# A helical binder on an acetyltransferase surface

## The surface to be covered

The binder covers a face of the target built mainly from helices. Leucines, an isoleucine and alanines give this face a greasy middle, while glutamates and histidines among them offer charge and hydrogen bonds. A good partner therefore has to be nonpolar in some places and polar in others.

The target is an N-acetyltransferase domain-containing protein from Lecanoromycetidae, a group of fungi rich in lichen formers; the sequence used may be only one domain of it. The binder is a minibinder of 92 residues. No binding was measured: the structures, and every effect on binding described here, are a model's predictions.

Target sequence: MISPIPRNDSAIRTRRLLLRAAQESDLIPLHELFSDEDVMRYCLLQTATYLHGMLASPANGSLDFVLVLVSPSSPTDPDADPPRGKVIGKAGIWSLSNSEIGFLLHRDVWGEGYMAEALTALLGPNGVFWKRGVEGVVADVDPRNEGSMGILRRFGFVETGREDRTFETHLGWCDSVYLELRSRLAKQES

Starting binder: MKFDLSEHEKVDFKGSEALRNFKKKQFELAKKLEKTGDMEEFQEEALAAVRETKAKVADNPELADQLLMFWTLFVLQVYYEWKKAKREEAAQ

Computed backbone of the complex, before any changes:
């Protein structure tokens, strides 16, 4: 059972990132994140569905963020206008009913520690998800995605199961490894 | 450049003048983009139109959902057509 998650009504600033709610102007950057030009029609439906969910996220209690790359020297004052920057990814709970996280980063910025930085802010010991009452999250990752697997294990996710051929792509079938991370606050209560 | 928007032309917003006017405006903006090639201007004007229309249908969640879904699919199709046209121009 998943309790409603409080509205995400403020941005989260890290050293290099602004994690914020999606807005309509993010449509094309998010599309570029999810697909390439040659399959745009098929990916159009996926992007629209994700964006619509992200725009509705505060009203529906989900916490799903757009990741904006900003200068480390940009002002961090929460009362100032948000710094300008490039949308480079997304991270958060995309499926409220399952408490399932999803995270993606543009290929051009892989290897710079950006996703680890974002997930520290959300899932680390003082992470926003735990402070806002999220009791736990799950993930579904193809085991060949060594980067995602490594990050999830680093944050303390524990494998709960596996399933072969769970999703078919143009390049063939993908497998799933299912992982879970529970709130440290919830562990203290139980 | 010339865009194929035929699937979006089929969408019919009977029962909402606000959504019909929005669709008409979006097609006008797409035709302007075909002439100017200015995708940044298109995005700004299309976004302004969605925000204006959203205010007009704010008290009807069903119409607001229809607006958002039409706008997102339309803009992405226009973006696809524009990128395709730009690649073809560069190949010449």
């Amino acid at each position: 059972m998943i309790s409603p998650i409080p509205r995400n009504d403020s941005a989260i600033r890290t050293r290099r990132l602004l994690l914020r709610a999606a807005q309509e102007s993010d449509l094309i950057p998010l599309h570029e994140l999810f697909s390439d030009e040659d399959v745009m029609r098929y990916c159009l439906l996926q992007t629209a569905t994700y964006l619509h969910g992200m725009l509705a996220s505060p009203a529906n209690g989900s916490l799903d963020f757009v990741l904006v790359l900003v200068s480390p020297s940009s002002p961090t004052d929460p009362d100032a206008d948000p710094p300008r920057g490039k949308v480079i990814g997304k991270a958060g709970i995309w499926s409220l009913s399952n408490s399932e996280i999803g995270f993606l980063l543009h290929r051009d910025v892989w290897g710079e520690g950006y996703m680890a930085e974002a997930l520290t802010a959300l899932l680390g010991p003082n992470g926003v998800f735990w402070k806002r009452g999220v009791e736990g999250v799950v993930a579904d990752v193809d085991p060949r995605n060594e980067g995602s697997m490594g990050i999830l294990r680093r944050f303390g996710f524990v494998e709960t199961g596996r399933e072969d051929r769970t999703f078919e792509t143009h390049l063939g079938w993908c497998d799933s490894v299912y992982l879970e991370l529970r709130s440290r606050l919830a562990k203290q209560e139980s | 450049m010339k865009f194929d928007l035929s699937e979006h032309e089929k969408v019919d917003f009977k029962g909402s003048e606000a959504l019909r006017n929005f669709k008409k405006k979006q097609f006008e903006l797409a035709k302007k983009l075909e002439k100017t090639g200015d995708m940044e201007e298109f995005q700004e004007e299309a976004l302004a139109a969605v925000r204006e229309t959203k205010a007009k249908v704010a008290d009807n969640p069903e119409l607001a959902d229809q607006l958002l879904m039409f706008w997102t699919l339309f803009v992405l199709q226009v973006y696809y057509e524009w990128k395709k046209a730009k690649r073809e121009e560069a190949a010449q």

Two binder helices met the target. On helix 3, Leu47 lay against the target's Glu24 and Ser25, and Lys54 formed a salt bridge with Glu24. Helix 4 supplied most of the rest: Asp65 hydrogen-bonded to the target's His52, Leu68 covered His52 and Leu55, and further along came Trp71, Leu76 and Tyr79. Near its end, Lys83 and Arg87 formed salt bridges with the target's Glu37.

Each variant below was built on the incumbent, the best design so far, and replaced it only if predicted to bind better.

## The tyrosine end of helix 4

The first variant was Gln77→Ile + Tyr79→Trp. The binder's Gln77 only grazed the target's Leu44. Tyr79 did more, lying against Ile28, Glu32 and Met40 and hydrogen-bonding to Glu32. When introduced into this binder, the pair was predicted to have no effect on binding to the target. The model did not settle on a reliable placement, so the new contacts cannot be read. Tryptophan is, like tyrosine, large and aromatic, and may have preserved much of the same cover.

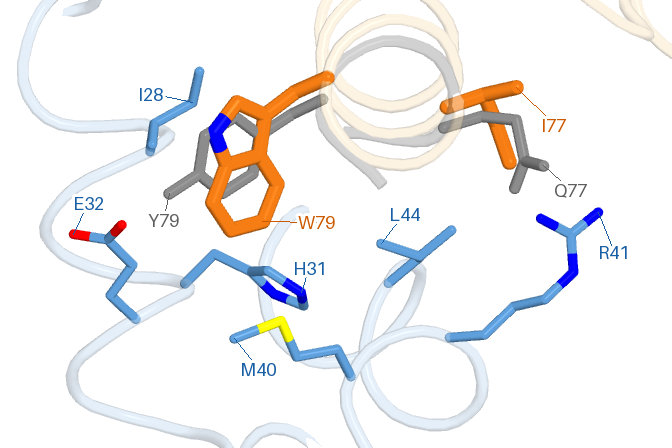
Close-up of Tyr79→Trp and Gln77→Ile near the target's Ile28, Glu32, Met40 and Leu44, with the old side chains gray, the new ones orange and the target's residues blue. Throughout, dashed lines are the polar contacts of just the one model drawn; the description keeps to bonds found in a majority of the models.

Next came Glu7→Ile + Leu73→Val. Glu7, on helix 1, had no lasting contact with the target, whereas Leu73 sat against the target's Leu44, Leu45 and Ala48. Regarding the target, this variant was predicted to be a worse binder than the incumbent. Its pose was again too uncertain to interpret. Valine is smaller than leucine and may have filled less space beside those residues, but the change at Glu7 could also have contributed.

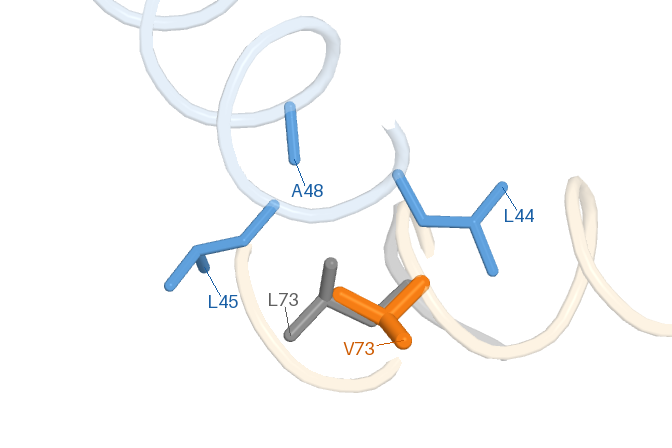
Close-up of Leu73→Val beside the target's Leu44, Leu45 and Ala48.

The same helix 1 position returned in Glu7→Asp + Tyr80→Phe. The first mutation kept a negative charge away from the interface; the second removed a hydroxyl from Tyr80, which rested on the target's Met40. The mutant was predicted to bind the target just as the incumbent did. Asp7 still touched nothing lasting, and Phe80 lost Met40. Leu76 gained the target's Ala48 as Leu73 gave it up, and Lys83 lost its salt bridge with Glu37. The contact between Tyr80 and Met40 had probably contributed little.

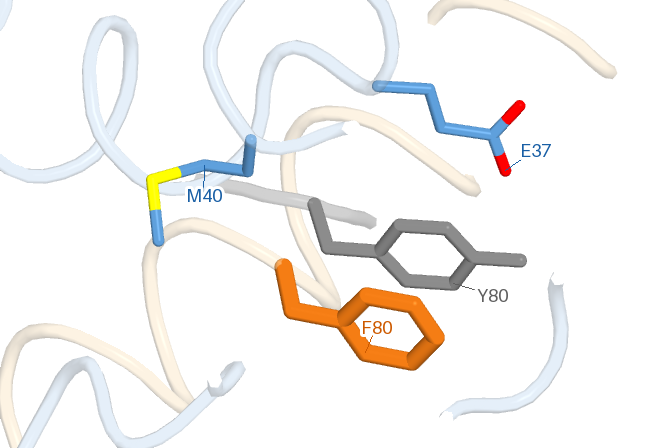
Close-up of Tyr80→Phe near the target's Glu37 and Met40.

## Around Trp71

Trp71 of the binder covered the target's Glu24 and Leu27. It was changed in Trp71→Asn + Lys83→His, along with the lysine that bridged to the target's Glu37. When introduced into this binder, the two mutations were predicted to impair binding to the target. No trustworthy pose emerged. Asparagine is small and polar, which probably made it a poorer partner for Leu27 than the broad tryptophan ring, though the loss of Lys83 may also have mattered.

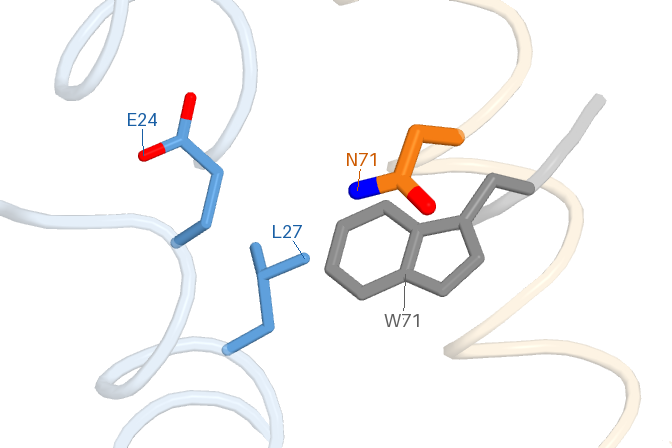
Close-up of Trp71→Asn beside the target's Glu24 and Leu27.

A milder replacement at the same site was paired with a harsher one elsewhere: Trp71→Phe + Tyr79→Glu. Tyr79 still had its contacts with the target's Ile28, Glu32 and Met40, and its hydrogen bond to Glu32. Regarding the target, this variant was predicted to be a worse binder than the incumbent. The new contacts could not be resolved. Glu79 would probably have placed a negative charge near the target's own Glu32, an unfavorable pairing; how much Phe71 added is unknown.

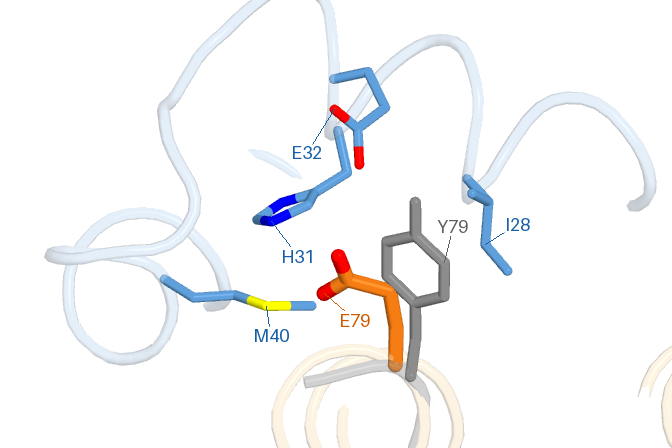
Close-up of Tyr79→Glu, laid onto the earlier design's pose, near the target's Ile28, His31, Glu32 and Met40.

The third change at this site was Trp71→Ile + Lys83→Arg. It replaced the aromatic ring over the target's Glu24 and Leu27 with a smaller aliphatic side chain, while keeping a positive charge opposite Glu37. The mutant was predicted to bind the target less avidly than the incumbent. Once more the model gave no dependable arrangement. Since arginine preserved the charge, the smaller side chain at position 71 is a plausible cause, but not an isolated one.

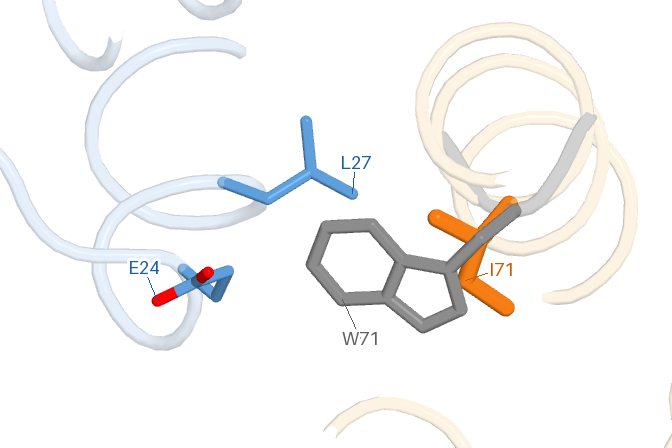
Close-up of Trp71→Ile, laid onto the earlier design's pose, beside the target's Glu24 and Leu27.

## Across helices 3 and 4

Gln43→Phe + Leu76→Thr changed both helices at once. Gln43 lay against the target's Ile28; Leu76 touched Leu27, His31, Leu44 and Thr47. When introduced into this binder, the pair was predicted to improve binding to the target, and both mutations were carried forward.

The binder shifted on the surface. Phe43 now reached the target's Ser25, Leu27 and Ile28, while Thr76 hydrogen-bonded to His31 and also touched Leu44 and Ala48. Tyr79 and Tyr80 both gained Leu44, and Tyr80 gained Arg41. In exchange, Thr72 lost Leu27, Leu73 lost its firm contact with Ala48, and Tyr79 lost its hydrogen bond to Glu32. A large nonpolar ring probably suited Leu27 and Ile28 better than polar glutamine.

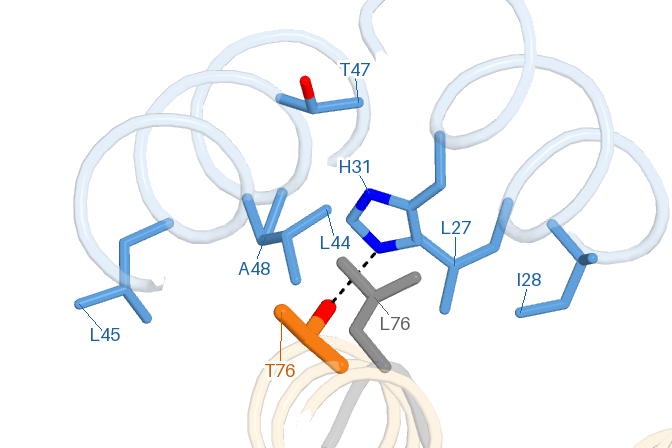
Close-up of Leu76→Thr among the target's Leu27, His31, Leu44, Thr47 and Ala48.

The next variant, Leu73→Ile + Tyr80→Phe, began from that shifted pose. Leu73 now just brushed the target's Leu45 and Ala48, and Tyr80 lay on Arg41 and Leu44. Regarding the target, this variant was predicted to be a better binder than the incumbent, and it took its place with both mutations.

Ile73 made firm contact with Ala48, while Phe80 touched nothing steadily. Leu68 gained the target's Ala56, Thr72 gained Leu51, and Lys83 formed a salt bridge with Asp36. Tyr79 lost Leu44, and Arg87 lost a hydrogen bond to the backbone of Glu37. The firmer nonpolar contact at Ile73 may explain part of the gain.

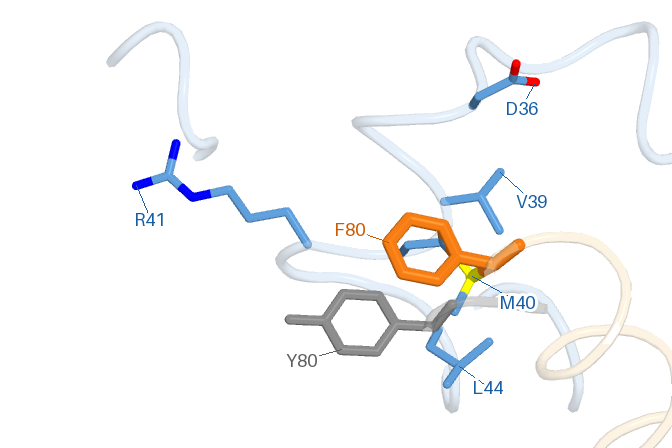
Close-up of Tyr80→Phe near the target's Asp36, Met40, Arg41 and Leu44.

Trp71 was revisited in Glu41→Lys + Trp71→Phe. Glu41 had no steady contact; Trp71 still covered the target's Glu24 and Leu27. The mutant was predicted to bind the target far less avidly than the incumbent. Lys41 remained without a contact, and Phe71 kept Glu24 but lost Leu27. Leu68 gained Glu24 and Tyr79 gained Leu44, but Thr72 lost Leu51, Ile73 lost Ala48, and Lys83 lost its bridge to Asp36. Phenylalanine's smaller ring probably covered too little here, although the reversal of charge at position 41 was never tested alone.

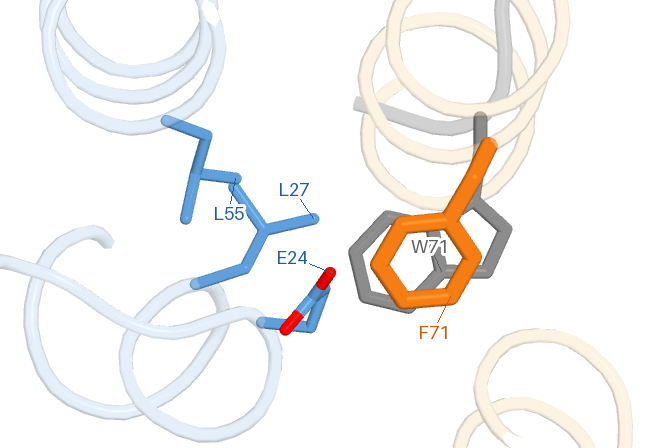
Close-up of Trp71→Phe near the target's Glu24, Leu27 and Leu55.

## Helix 3 and the charged end of helix 4

Leu47→Tyr + Arg51→Leu altered neighboring turns of helix 3. Leu47 rested against the target's Glu24 and Ser25, and Arg51 skimmed Ser25. When introduced into this binder, the pair was predicted to impair binding to the target severely. The resulting pose was unclear. Tyrosine is much bulkier than leucine and may not have fitted the space Leu47 occupied, but the two mutations cannot be separated.

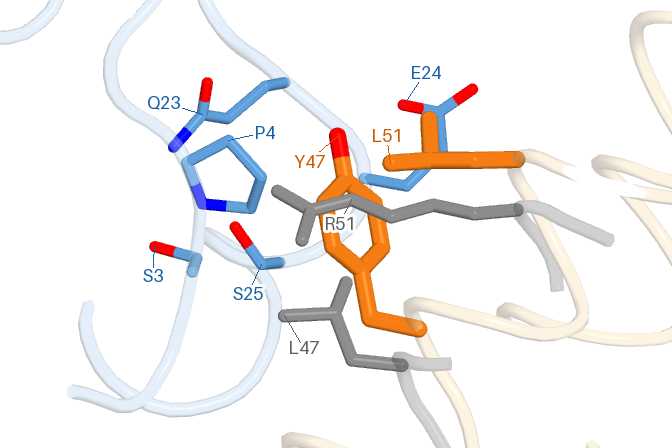
Close-up of Leu47→Tyr and Arg51→Leu near the target's Gln23, Glu24 and Ser25.

At the far end of helix 4, the variant was Lys83→Arg + Arg87→Tyr. In the incumbent, both residues formed salt bridges with the target's Asp36. Regarding the target, this variant was predicted to be a far worse binder than the incumbent. Its contacts could not be read with confidence. Arg83 kept its positive charge but Tyr87 did not, so weaker attraction to Asp36 is a reasonable suspicion.

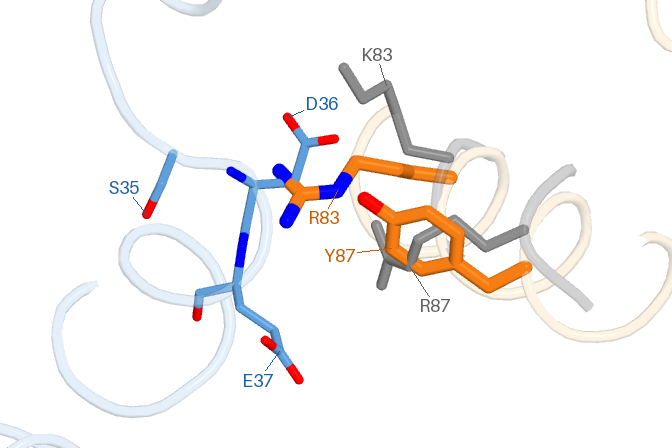
Close-up of Lys83→Arg and Arg87→Tyr, laid onto the earlier design's pose, near the target's Ser35, Asp36 and Glu37.

Val50→Tyr + Phe80→Asp changed two positions that were doing little. Val50 merely grazed the target's Glu24, and Phe80 had no steady contact. The mutant was predicted to bind the target far more avidly than the incumbent, and both mutations were kept.

Tyr50 settled against Glu24, and Asp80 touched and hydrogen-bonded to the target's His31. Thr76 gained Leu27, and Tyr79 recovered both its contact and its hydrogen bond with Glu32. Thr72 lost Ala48 and His52, and Lys83 lost its salt bridge with Asp36. An acidic side chain probably suited His31 better than a phenyl ring, though Tyr50 arrived in the same variant.

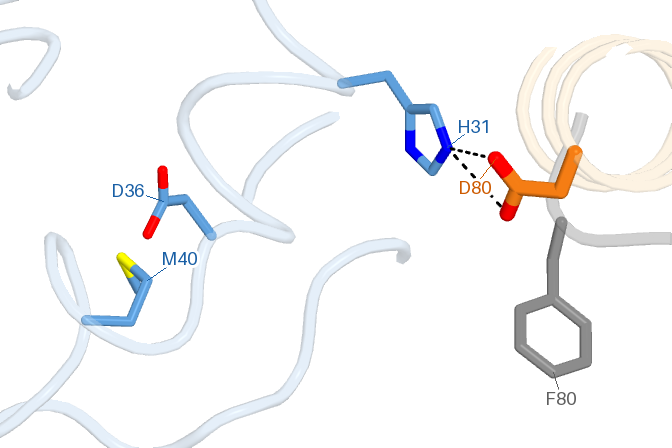
Close-up of Phe80→Asp near the target's His31, Asp36 and Met40.

## Along the length of helix 4

Trp71→Phe + Thr72→Ile changed adjacent residues. Trp71 covered the target's Glu24 and Leu27, and Thr72 touched Leu27. When introduced into this binder, the pair was predicted to have no effect on binding to the target, so the incumbent stayed. Phe71 kept Leu27 but lost Glu24. Ile72 spread over Leu27, Ala48, Leu51, His52 and Leu55, and Tyr50 gained a hydrogen bond to Glu24, while Ile73 lost Ala48. The larger nonpolar side chain at position 72 may have compensated for the smaller ring at 71.

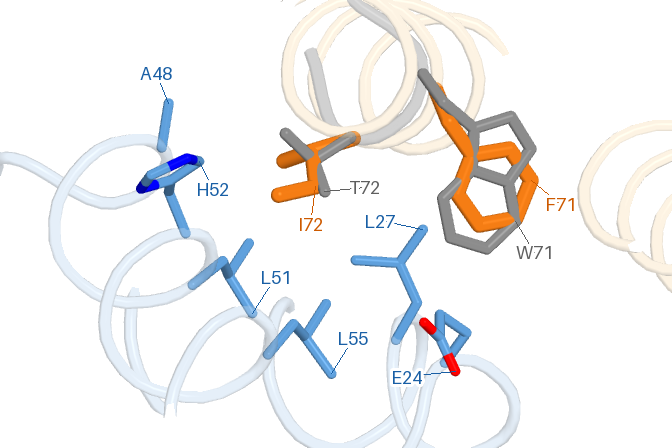
Close-up of Thr72→Ile and Trp71→Phe among the target's Glu24, Leu27, Ala48, Leu51, His52 and Leu55.

In Asp65→Gln + Thr76→Leu, the first residue had been hydrogen-bonded to the target's His52 and the second had touched Leu27 and His31. Regarding the target, this variant was predicted to be a far worse binder than the incumbent. Gln65 made no steady contact. Leu76 touched Leu27, His31, Leu44 and Thr47, more residues than threonine had. Thr72 gained a hydrogen bond to His52 and Val75 gained Ile28, but Leu68 lost Ala56, Ile73 lost Ala48, and Asp80 lost its close contact with His31. Losing the acidic partner for His52 probably hurt; the broader contact at position 76 did not rescue the design.

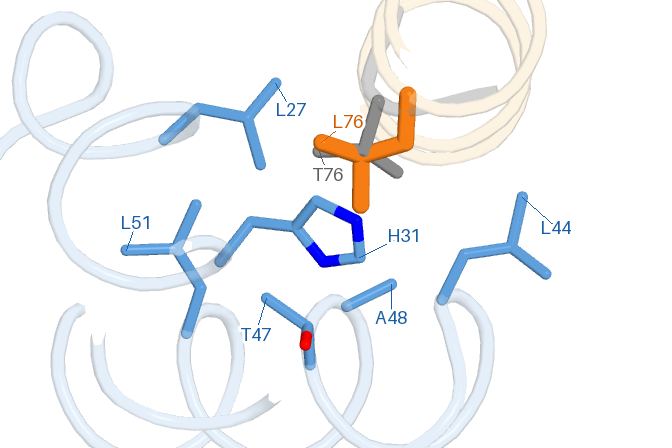
Close-up of Thr76→Leu near the target's Leu27, His31, Leu44 and Thr47.

Phe43→Leu + Asp80→Ser tested two residues acquired along the way. Phe43 covered the target's Ser25, Leu27 and Ile28, and Asp80 touched and hydrogen-bonded to His31. The mutant was predicted to bind the target far less avidly than the incumbent. Leu43 kept only Ile28, and Ser80 scarcely met His31. Arg51 gained a salt bridge with Glu24, but Ile73 lost Ala48. Both replacements were smaller, which probably explains their shorter reach.

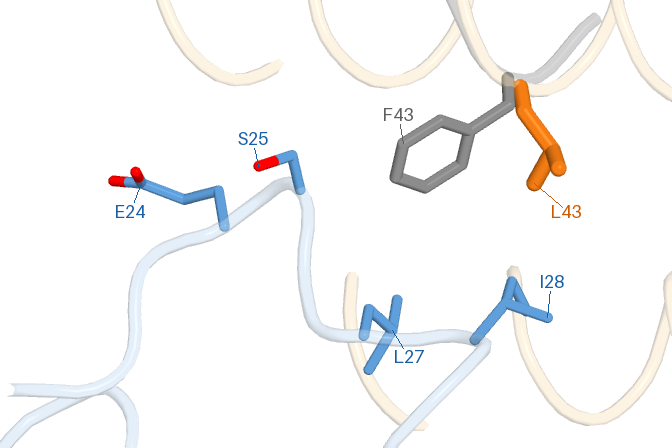
Close-up of Phe43→Leu near the target's Glu24, Ser25, Leu27 and Ile28.

Asp65 and Thr76 were changed again, this time as Asp65→Ala + Thr76→Arg. The starting contacts were as before: Asp65 with the target's His52, Thr76 with Leu27 and His31. When introduced into this binder, the pair was predicted to impair binding to the target. Ala65 touched nothing steadily. Arg76 hydrogen-bonded to His31 and Thr47 and lay against His31, Ala48 and Leu51, but no longer met Leu27. Val75 gained Ile28 and Ile73 lost Ala48. Alanine's side chain cannot form hydrogen bonds, so the lost link to His52 is a likely contributor.

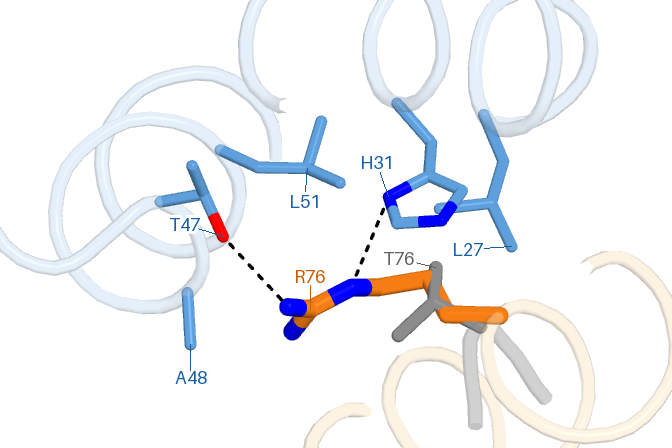
Close-up of Thr76→Arg among the target's Leu27, His31, Thr47, Ala48 and Leu51.

Arg51→Lys + Leu68→Lys placed two lysines on the binder. Arg51 had no steady contact, whereas Leu68 covered the target's His52, Leu55 and Ala56. Regarding the target, this variant was predicted to be a worse binder than the incumbent. Lys51 was still without a contact. Lys68 stayed against His52 and hydrogen-bonded to the backbone of Leu55, but lost its nonpolar contacts with Leu55 and Ala56. A charged side chain probably suited that greasy patch less well than leucine.

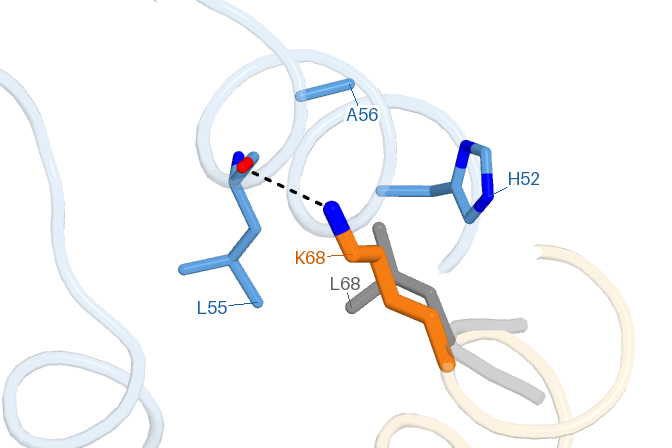
Close-up of Leu68→Lys beside the target's His52, Leu55 and Ala56.

Thr76→Leu + Tyr79→Leu put leucine at two polar positions. Thr76 touched the target's Leu27 and His31; Tyr79 lay against Ile28, His31 and Glu32 and hydrogen-bonded to Glu32. The mutant was predicted to bind the target far less avidly than the incumbent. Leu76 met Leu27, His31 and Leu44, but Leu79 kept only Ile28. Leu68 lost Ala56, and Asp80 lost its close contact with His31. Leucine's side chain cannot hydrogen-bond to Glu32, a probable part of the loss.

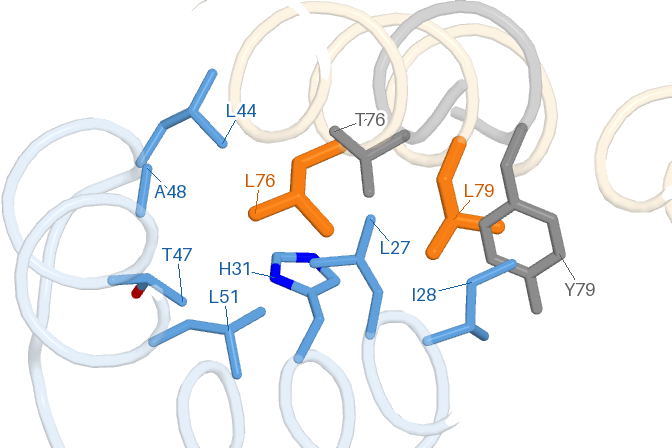
Close-up of Thr76→Leu and Tyr79→Leu near the target's Leu27, Ile28, His31, Leu44 and Thr47.

## The complete interface

The best design overall was the variant that introduced Tyr50 and Asp80. It differs from the start by Gln43→Phe, Val50→Tyr, Leu73→Ile, Leu76→Thr and Tyr80→Asp, and it was predicted to bind far better than the start, with a confidently modelled interface.

Final binder: MKFDLSEHEKVDFKGSEALRNFKKKQFELAKKLEKTGDMEEFFEEALAAYRETKAKVADNPELADQLLMFWTIFVTQVYDEWKKAKREEAAQ

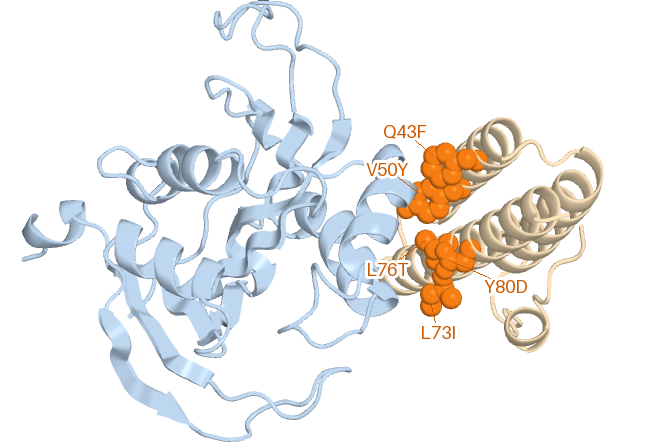
The whole final complex, with the target pale blue, the binder pale orange and the side chains that differ from the start shown as orange spheres.

## What this target wants from a binder

The predictions favor a nonpolar core with polar residues at chosen points. On helix 3, they favor a large aromatic at position 43, over the target's Ser25, Leu27 and Ile28. Leu47 and Tyr50 serve the area around Glu24, where Lys54 adds a salt bridge. On helix 4, Leu68 suits Leu55 and Ala56, and isoleucine at 73 suits Ala48. Trp71 is best kept: its replacements accompanied weaker predicted binding except when Ile72 came alongside Phe71.

The polar positions need equal care. Asp65 pairs with His52, and both variants that lost it were predicted to be weaker, though position 76 changed each time. Asp80 pairs with His31. At position 79, an aromatic is favored: tryptophan was tolerated, while glutamate and leucine appeared only in weaker variants. Threonine is the favored choice at 76, where leucine and arginine made additional contacts without a predicted benefit. More contacts do not guarantee a better binder.

What to avoid is a negative charge facing Glu32, a lysine over the Leu55 patch, and small replacements for the large aromatics. The positive end of helix 4 is less settled. Changing Lys83 and Arg87 together was predicted to be costly, yet the best design emerged even as Lys83's salt bridge disappeared. Because mutations were tested in pairs, most of these preferences remain inferences about single positions.